# Reading a minibinder interface, mutation by mutation

A lone tyrosine sits in a loop of this binding site, among helices that mix hydrophobic and charged side chains. The site belongs to an ASCH domain-containing protein from the Patescibacteria group, our target for a 70-residue minibinder.

Target sequence: MGEIITYKSSPISKYCQMKFGDGDRILISVARSGIKIVKLKWAGLVPSETIFQISTADLFSDNYKFARGRLTERSFALDMLDVFKEIFLKLDSLNEVKEELNLIFVK

Starting binder: MSEFDRSNLSFEEKIELFERKLEEGKKINPKAADRLRRINNFFQGSNMSPESKEILLHFLIKSYRRIFGQ

Computed backbone of the complex, before any changes:
């Protein structure tokens, strides 16, 4: 089961550091380019690998015409961070996190 | 053109259509269909904005179409 180490939320930014039973840590953050998930090392102090990133172009492709004109890339990314946090709390490892992301965002 | 691409579907109608497609997908790949169903149920039950839910539904529909060939 995942464990929340740090969670910070404001109207314009969020990040969440999580640790899994295998000892791996991730940082989920909202950035200018959308939402980003990185692997951490050195007890959460140093980023090492980008696990997932979704860009602003991917967020507002042609397929978002149905969103009602008030949604911004940042607002969606803030919502997505909370959803990822809740999904990942139920997972046991970074590998399971990667598998879940690949299911949601098929390449 | 996929049933999902209809411009006259409401958000609620898209959810219903996707849930019906997930039942159909269980016959083809029950593990993938079950995982997508659990994620969709979690998304729809969250407190995020309706607009965000619609975008997330869009991503799940794209994943379904890729996996199940639709």
């Amino acid at each position: 089961m995942g464990e929340i180490i740090t969670y910070k939320s404001s109207p314009i930014s969020k990040y969440c550091q999580m640790k899994f039973g295998d000892g791996d840590r991730i940082l989920i953050s909202v950035a200018r380019s959308g939402i980003k998930i990185v692997k951490l090392k050195w007890a959460g102090l140093v980023p090492s690998e980008t696990i997932f990133q979704i860009s602003t172009a991917d967020l507002f492709s042609d397929n978002y015409k149905f969103a009602r004109g008030r949604l911004t890339e940042r607002s969606f990314a803030l919502d997505m961070l909370d959803v990822f946090k809740e999904i990942f709390l139920k997972l046991d490892s970074l590998n399971e996190v990667k598998e879940e992301l690949n299911l949601i965002f098929v390449k | 053109m996929s049933e999902f691409d209809r411009s006259n579907l409401s958000f609620e109608e898209k959810i219903e259509l996707f849930e019906r497609k997930l039942e159909e997908g269980k016959k083809i790949n029950p593990k993938a269909a079950d995982r997508l169903r659990r994620i969709n149920n979690f998304f729809q039950g969250s407190n995020m904005s309706p607009e965000s839910k619609e975008i997330l539904l869009h991503f799940l529909i794209k994943s379904y179409r890729r996996i199940f060939g639709q």

All structures and binding effects here come from computation and still await testing at the bench.

At the start, the binder's helix 2 lies against target V83, I87 and L103, while helix 3 reaches the tyrosine, Y64, along with F76 and M80. Mutations are always in the binder. Each variant is compared with the parent, the best design up to that point.

## K14I, L36V, I55E

What happens with K14I, L36V and I55E together? The modelled interaction gets weaker, and no reliable pose emerges. Binder K14 only grazes the target, but L36 rests on target L103, and I55, in helix 3, on target Y64, A67 and F76. Placing a carboxylate among those hydrophobic groups is a plausible cost.

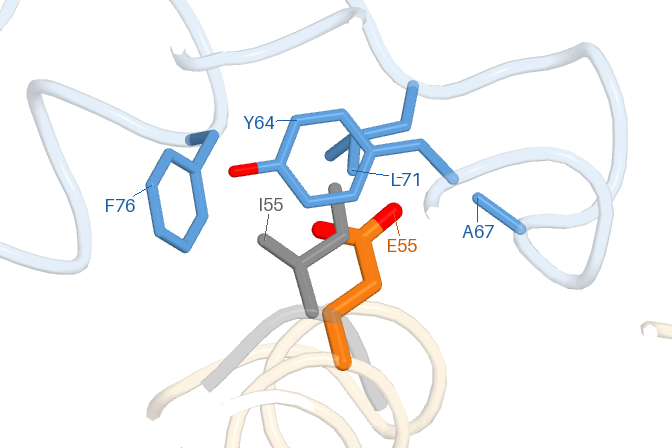
I55E, with the variant overlaid on the parent's pose, near target Y64, A67 and F76 (old side chain gray, new orange, target blue). Each close-up shows one of several predicted models, with close polar atoms joined by dashes; a bond that most other predictions lack is treated as absent in the text.

## K14R, H58N

How does K14R fare alongside H58N? The pair is expected to hurt. Binder H58, in helix 3, leans on target Y64, and asparagine has no ring to offer. With no dependable pose for the variant, we cannot tell which mutation matters.

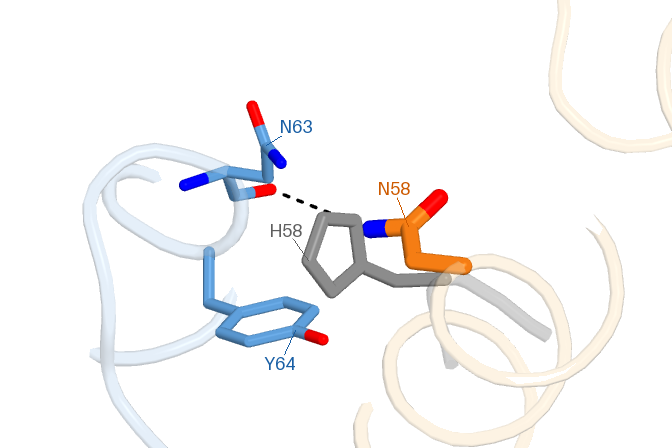
H58N beside target N63 and Y64.

## F42V, L56M

What do F42V and L56M do? The modelled interface improves greatly, and this becomes the parent. In helix 2, valine keeps phenylalanine's contacts with target E86 and I87 but gives up V83. In helix 3, methionine meets target F76 and M80 as leucine did. Less bulk at 42 and more flexibility at 56 may let the helices settle better.

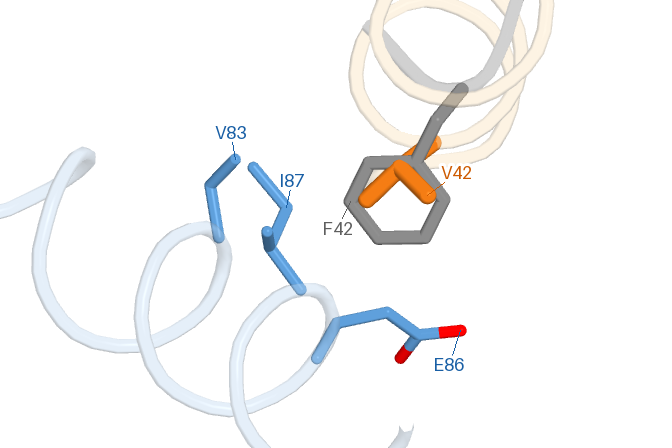
F42V with target V83, E86 and I87.

## V42F, M56F, H58Q

Suppose we make V42F, M56F and H58Q? They are predicted to destabilize the complex severely, leaving its arrangement uncertain. Binder H58 now hardly touches the target, so suspicion falls on the rigid rings, which may crowd target I87 from position 42 and target F76 and M80 from 56.

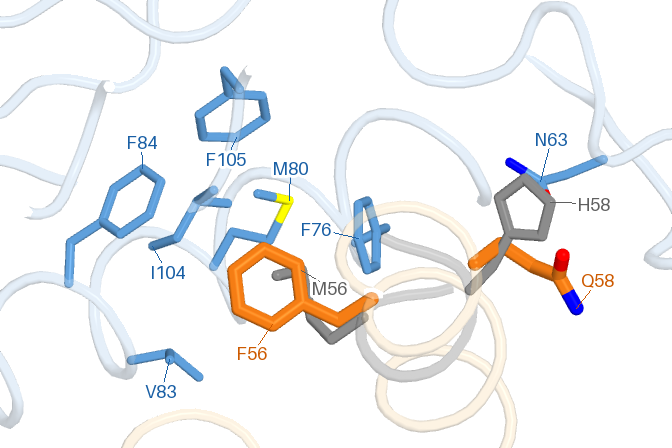
M56F and H58Q with target N63, F76, M80 and F105.

## F59Y, S63T

What comes of F59Y with S63T? The modelled interface deteriorates. In helix 3, tyrosine hydrogen-bonds to the backbone of target L59 and keeps F105, but loses phenylalanine's packing against target L59 and Y64. Threonine retains serine's hydrogen bond to the target L103 backbone. The new hydroxyl at 59 may not repay the lost packing.

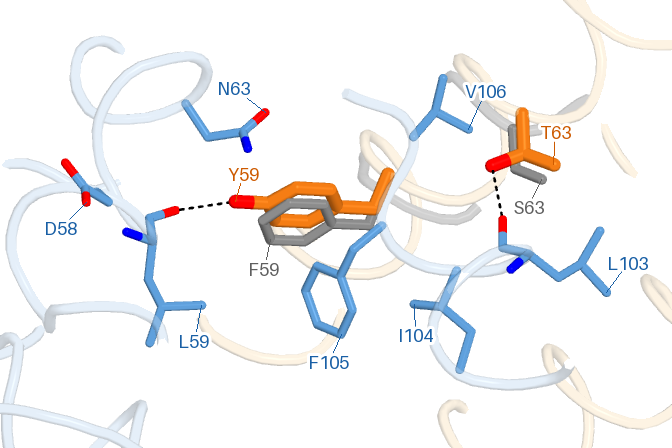
F59Y and S63T with target L59, L103, F105 and V106.

## V42F, F43V, H58Q

And V42F with F43V and H58Q? This combination is predicted to be damaging. Moving the ring along helix 2 trades target I87 for V83 at position 42, while V43 merely brushes V83, where F43 covered target M80, V83 and I87. Binder Q58 makes no lasting contact. The ring may simply fit poorly at 42.

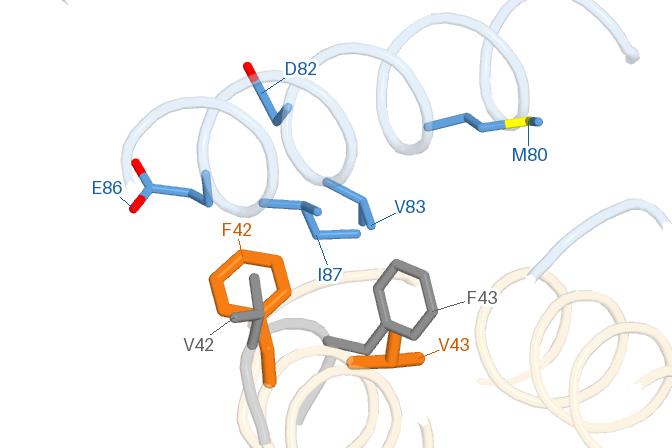
V42F and F43V near target M80, V83, E86 and I87.

## L36A, V42A, I67V

Where do L36A, V42A and I67V take us? The modelled interaction gets much weaker. Binder A36 scarcely reaches target L103, A42 keeps target I87 but loses E86, and position 67 stays marginal. Helix 2 probably gives up too much hydrophobic surface, despite a new salt bridge from binder R35 to target E99.

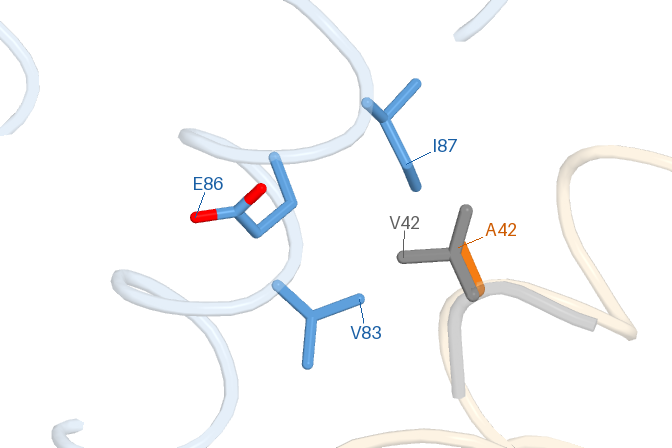
V42A facing target V83, E86 and I87.

## E3D, A32M, K62Y

What should we expect from E3D, A32M and K62Y? They are predicted to be advantageous, and all are carried forward. Position 3 stays off the interface. In helix 2, M32 reaches target L103, which alanine did not. In helix 3, Y62 exchanges lysine's salt bridge with target D62 for packing on target F66 and V106. The wider hydrophobic coverage likely outweighs the lost charge pair.

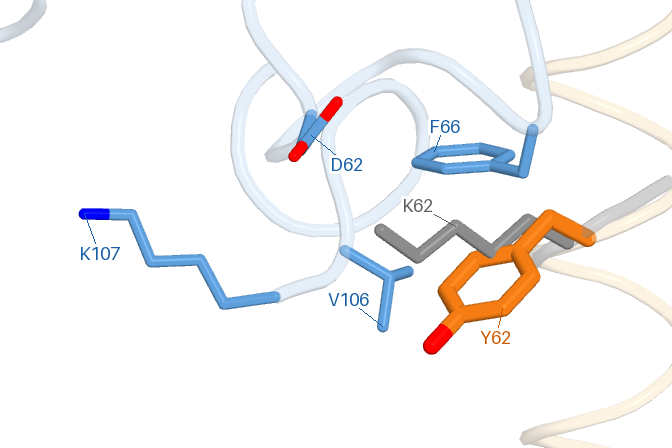
K62Y among target D62, F66 and V106.

## F43I, E51D

How about F43I plus E51D? The modelled interaction gets stronger, giving a new parent. The contacts offer little explanation: binder I43 gives up packing on target M80, V83, I87 and I104, and D51, in helix 3, stops packing on target E73 yet stays near its negative charge. Binder R35 does gain a hydrogen bond to the target E99 backbone.

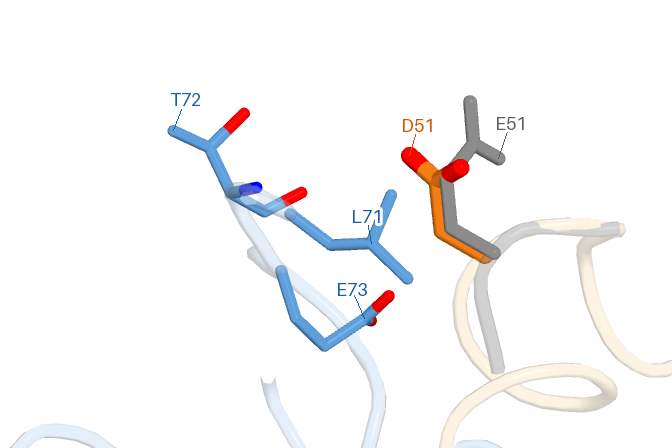
E51D near target L71 and E73.

## R38A, Y62M

What follows from R38A and Y62M? They are expected to hurt badly. Binder R38, in helix 2, forms a salt bridge with target E100, and Y62 lies against target F66. Neither replacement holds a steady contact, and binder M32 also leaves target L103. Either the charge pair or the aromatic packing could be the costlier loss.

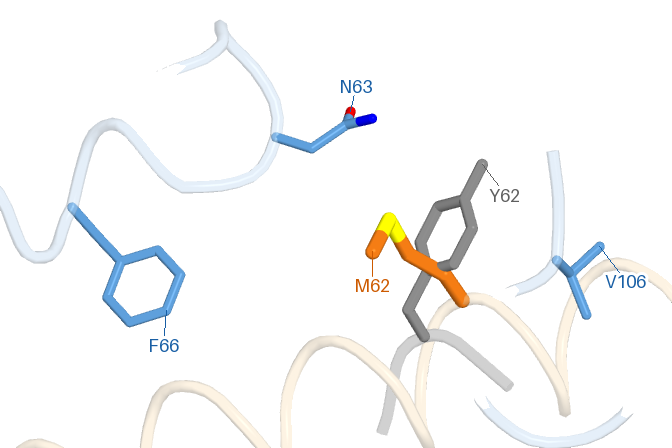
Y62M near target F66 and V106.

## I39R, M48R

What if we introduce I39R and M48R? The modelled interface deteriorates sharply, with no trustworthy pose. Binder I39, in helix 2, contacts target E100, L103 and I104, while M48, in the following loop, covers target F76, D79, M80 and V83. Despite the nearby acids, these largely hydrophobic surroundings probably suit arginine poorly.

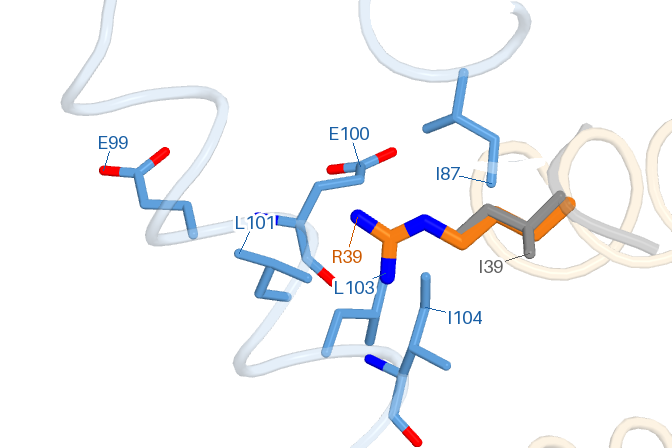
I39R, overlaid on the parent's pose, near target E100, L103 and I104.

## V42I, S52N, H58N

How do V42I, S52N and H58N combine? They are predicted to stabilize the complex and pass into the parent. Binder I42 keeps target E86 and I87, though not V83. In helix 3, N52 preserves serine's hydrogen bond to target D79 and adds contact with E73, while N58 bonds to the target A67 backbone as histidine did.

A new hydrogen bond from binder R38 to the target I87 backbone may contribute. H58N also appeared in a losing variant, so a shared outcome says little about a single mutation.

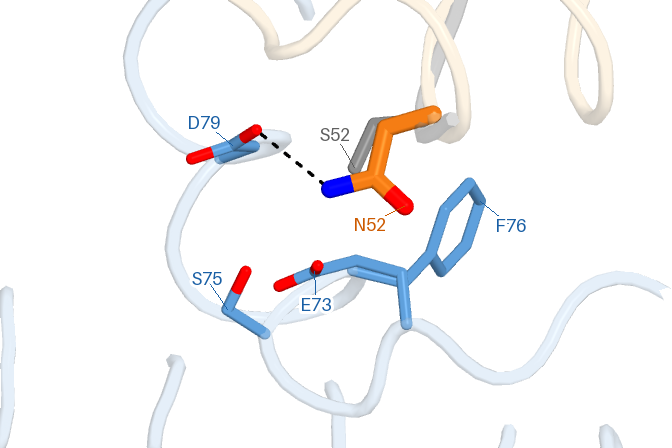
S52N with target E73, F76 and D79.

## M48D, Y62V

What is the effect of M48D with Y62V? It is predicted to be very damaging, and the binder docks differently. Binder D48 leaves the patch around target F76 and M80 and only skims L59, while V62 meets target I104 instead of F66 and V106. Both short side chains seem ill suited to the original surfaces.

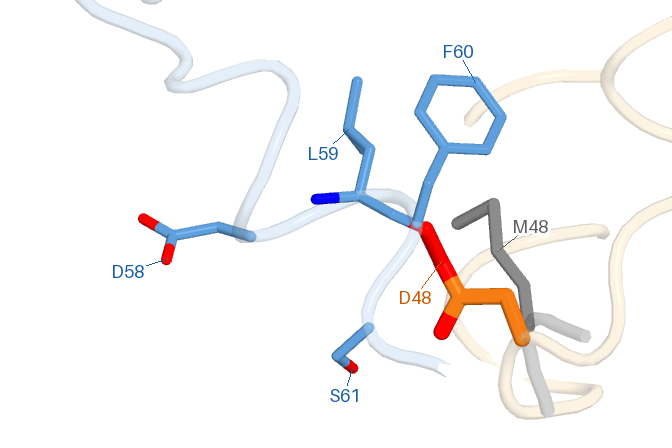
M48D near target D58, L59 and F60, with the parent overlaid on the variant's pose.

## S46K, N52D

What do we get from S46K and N52D? The pair is predicted to be tolerated, with no clear gain, so the parent stays. In the binder's loop, K46 forms a salt bridge with target E86 that serine could not. Binder D52 hydrogen-bonds to target S75 rather than D79, whose charge it now shares, and M48 loses much of its packing. Gains and losses may cancel.

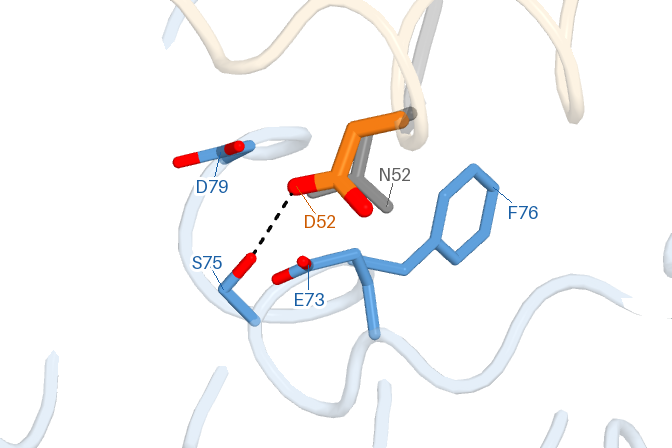
N52D with target S75, F76 and D79.

## R35L, S46F, Y62N

How does the complex respond to R35L, S46F and Y62N? The modelled interaction gets far weaker. Binder L35 still touches target L103 but cannot make arginine's salt bridge with E100 or its hydrogen bond to the E99 backbone. N62 loses target F66 and V106. Fresh packing by binder F46 on target D82, V83 and E86 apparently cannot compensate.

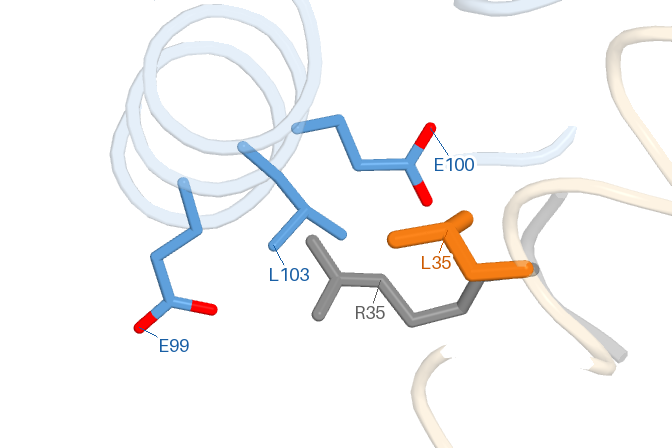
R35L beside target E99, E100 and L103.

## R38E, N52W, L60I

What about R38E, N52W and L60I? They are predicted to destabilize the complex strongly. Binder E38 pairs with target K90, abandoning arginine's bonds to E100 and the I87 backbone. W52 reaches target F60 and L71 but drops the hydrogen bond to D79, while I60 keeps leucine's contact with target I104. The original polar links seem worth more than their replacements.

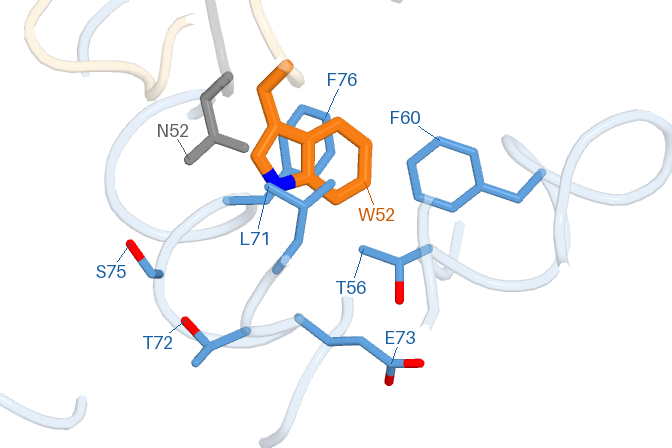
N52W among target F60, L71 and F76.

## M48E, M56A, Y62Q

How do M48E, M56A and Y62Q turn out? They are expected to hurt greatly, and no convincing pose is found. In the parent, binder M48 and M56 share target F76 and M80, and Y62 covers target F66 and V106. A charge, a methyl group and an amide probably leave these surfaces poorly covered.

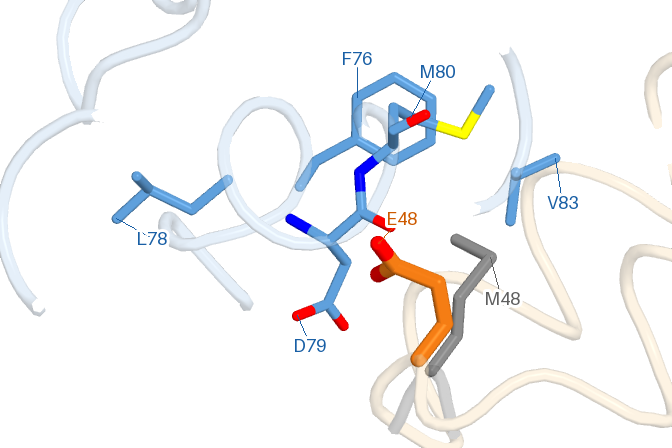
M48E, overlaid on the parent's pose, near target F76, D79, M80 and V83.

## I43L, M48Y, E54Q

What results from I43L, M48Y and E54Q? The modelled interface deteriorates markedly, and the binder changes pose. Binder Y48 lands on target L59, away from methionine's patch. L43 loses a faint contact with target V83, and Q54, in helix 3, loses target L71. A rigid ring may not fit where methionine bends into place.

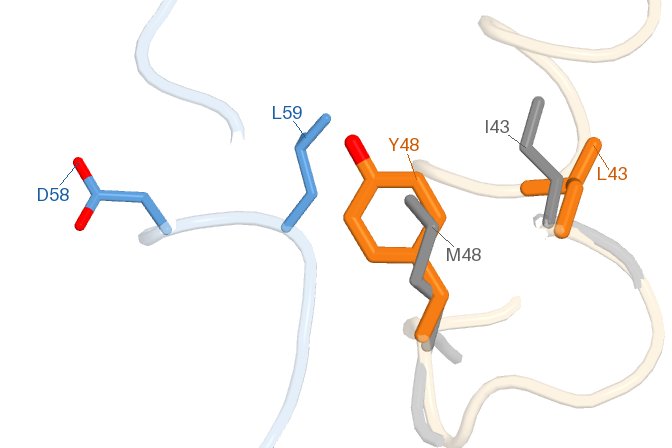
M48Y and I43L with target D58 and L59, the parent overlaid on the variant's pose.

## I43V, D51A, I67L

And if we make I43V, D51A and I67L? The modelled interaction is essentially unchanged, and the parent is kept. Binder positions 43 and 67 remain at the fringe, near target V83 and L103 respectively. A51 touches target E73 instead of L71 and removes a like-charge pairing, which suggests that this repulsion costs little.

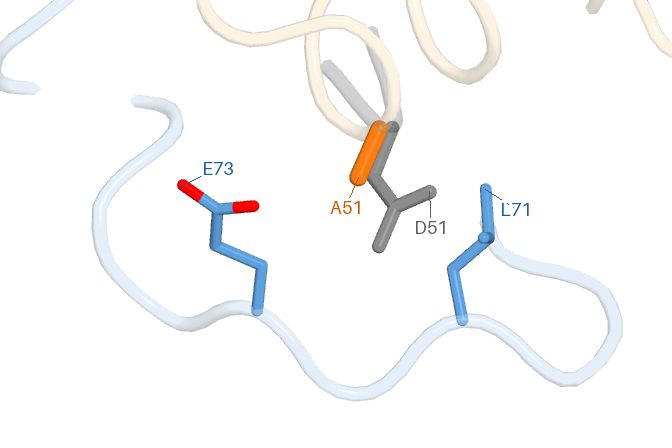
D51A near target L71 and E73.

## What this target wants

The best design is the V42I, S52N, H58N variant, which also inherits E3D, A32M, F43I, E51D, L56M and K62Y. Its interface is confidently modelled, and its predicted binding is far stronger than the starting binder's.

Final binder: MSDFDRSNLSFEEKIELFERKLEEGKKINPKMADRLRRINNIIQGSNMSPDNKEIMLNFLIYSYRRIFGQ

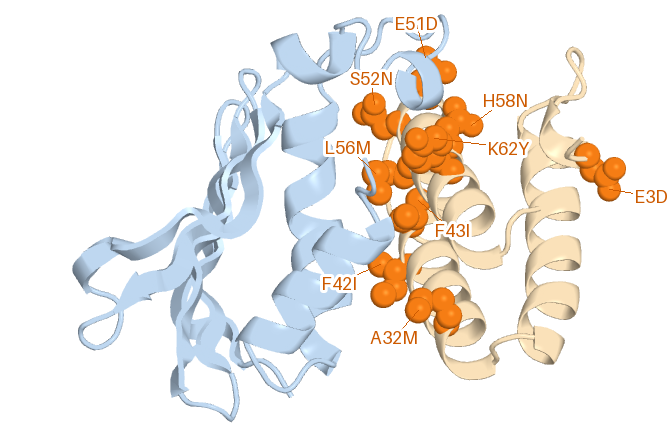
The final complex, target pale blue and binder pale orange, with side chains that differ from the start as orange spheres.

Because mutations came in groups, each preference is an inference. The predictions favor flexible methionines at binder 48 and 56 against target F76 and M80, with isoleucine at 55 beside them. They favor phenylalanine at 59 and tyrosine at 62 for the region around target F66, F105 and V106. Helix 2 does best with aliphatic side chains at 32, 36 and 39 against target L103 and I104, and valine or isoleucine at 42 against target I87.

Around this core, the models prefer binder arginines at 35 and 38 for target E100, and a small, neutral hydrogen-bonding residue at 52 for target D79. Binder positions 43, 51 and 67 look more permissive. The predictions argue against charges at 39, 48 or 55, rings at 42, 48 or 56, alanine at 36, 42 or 56, and giving up the aromatic ring at 62.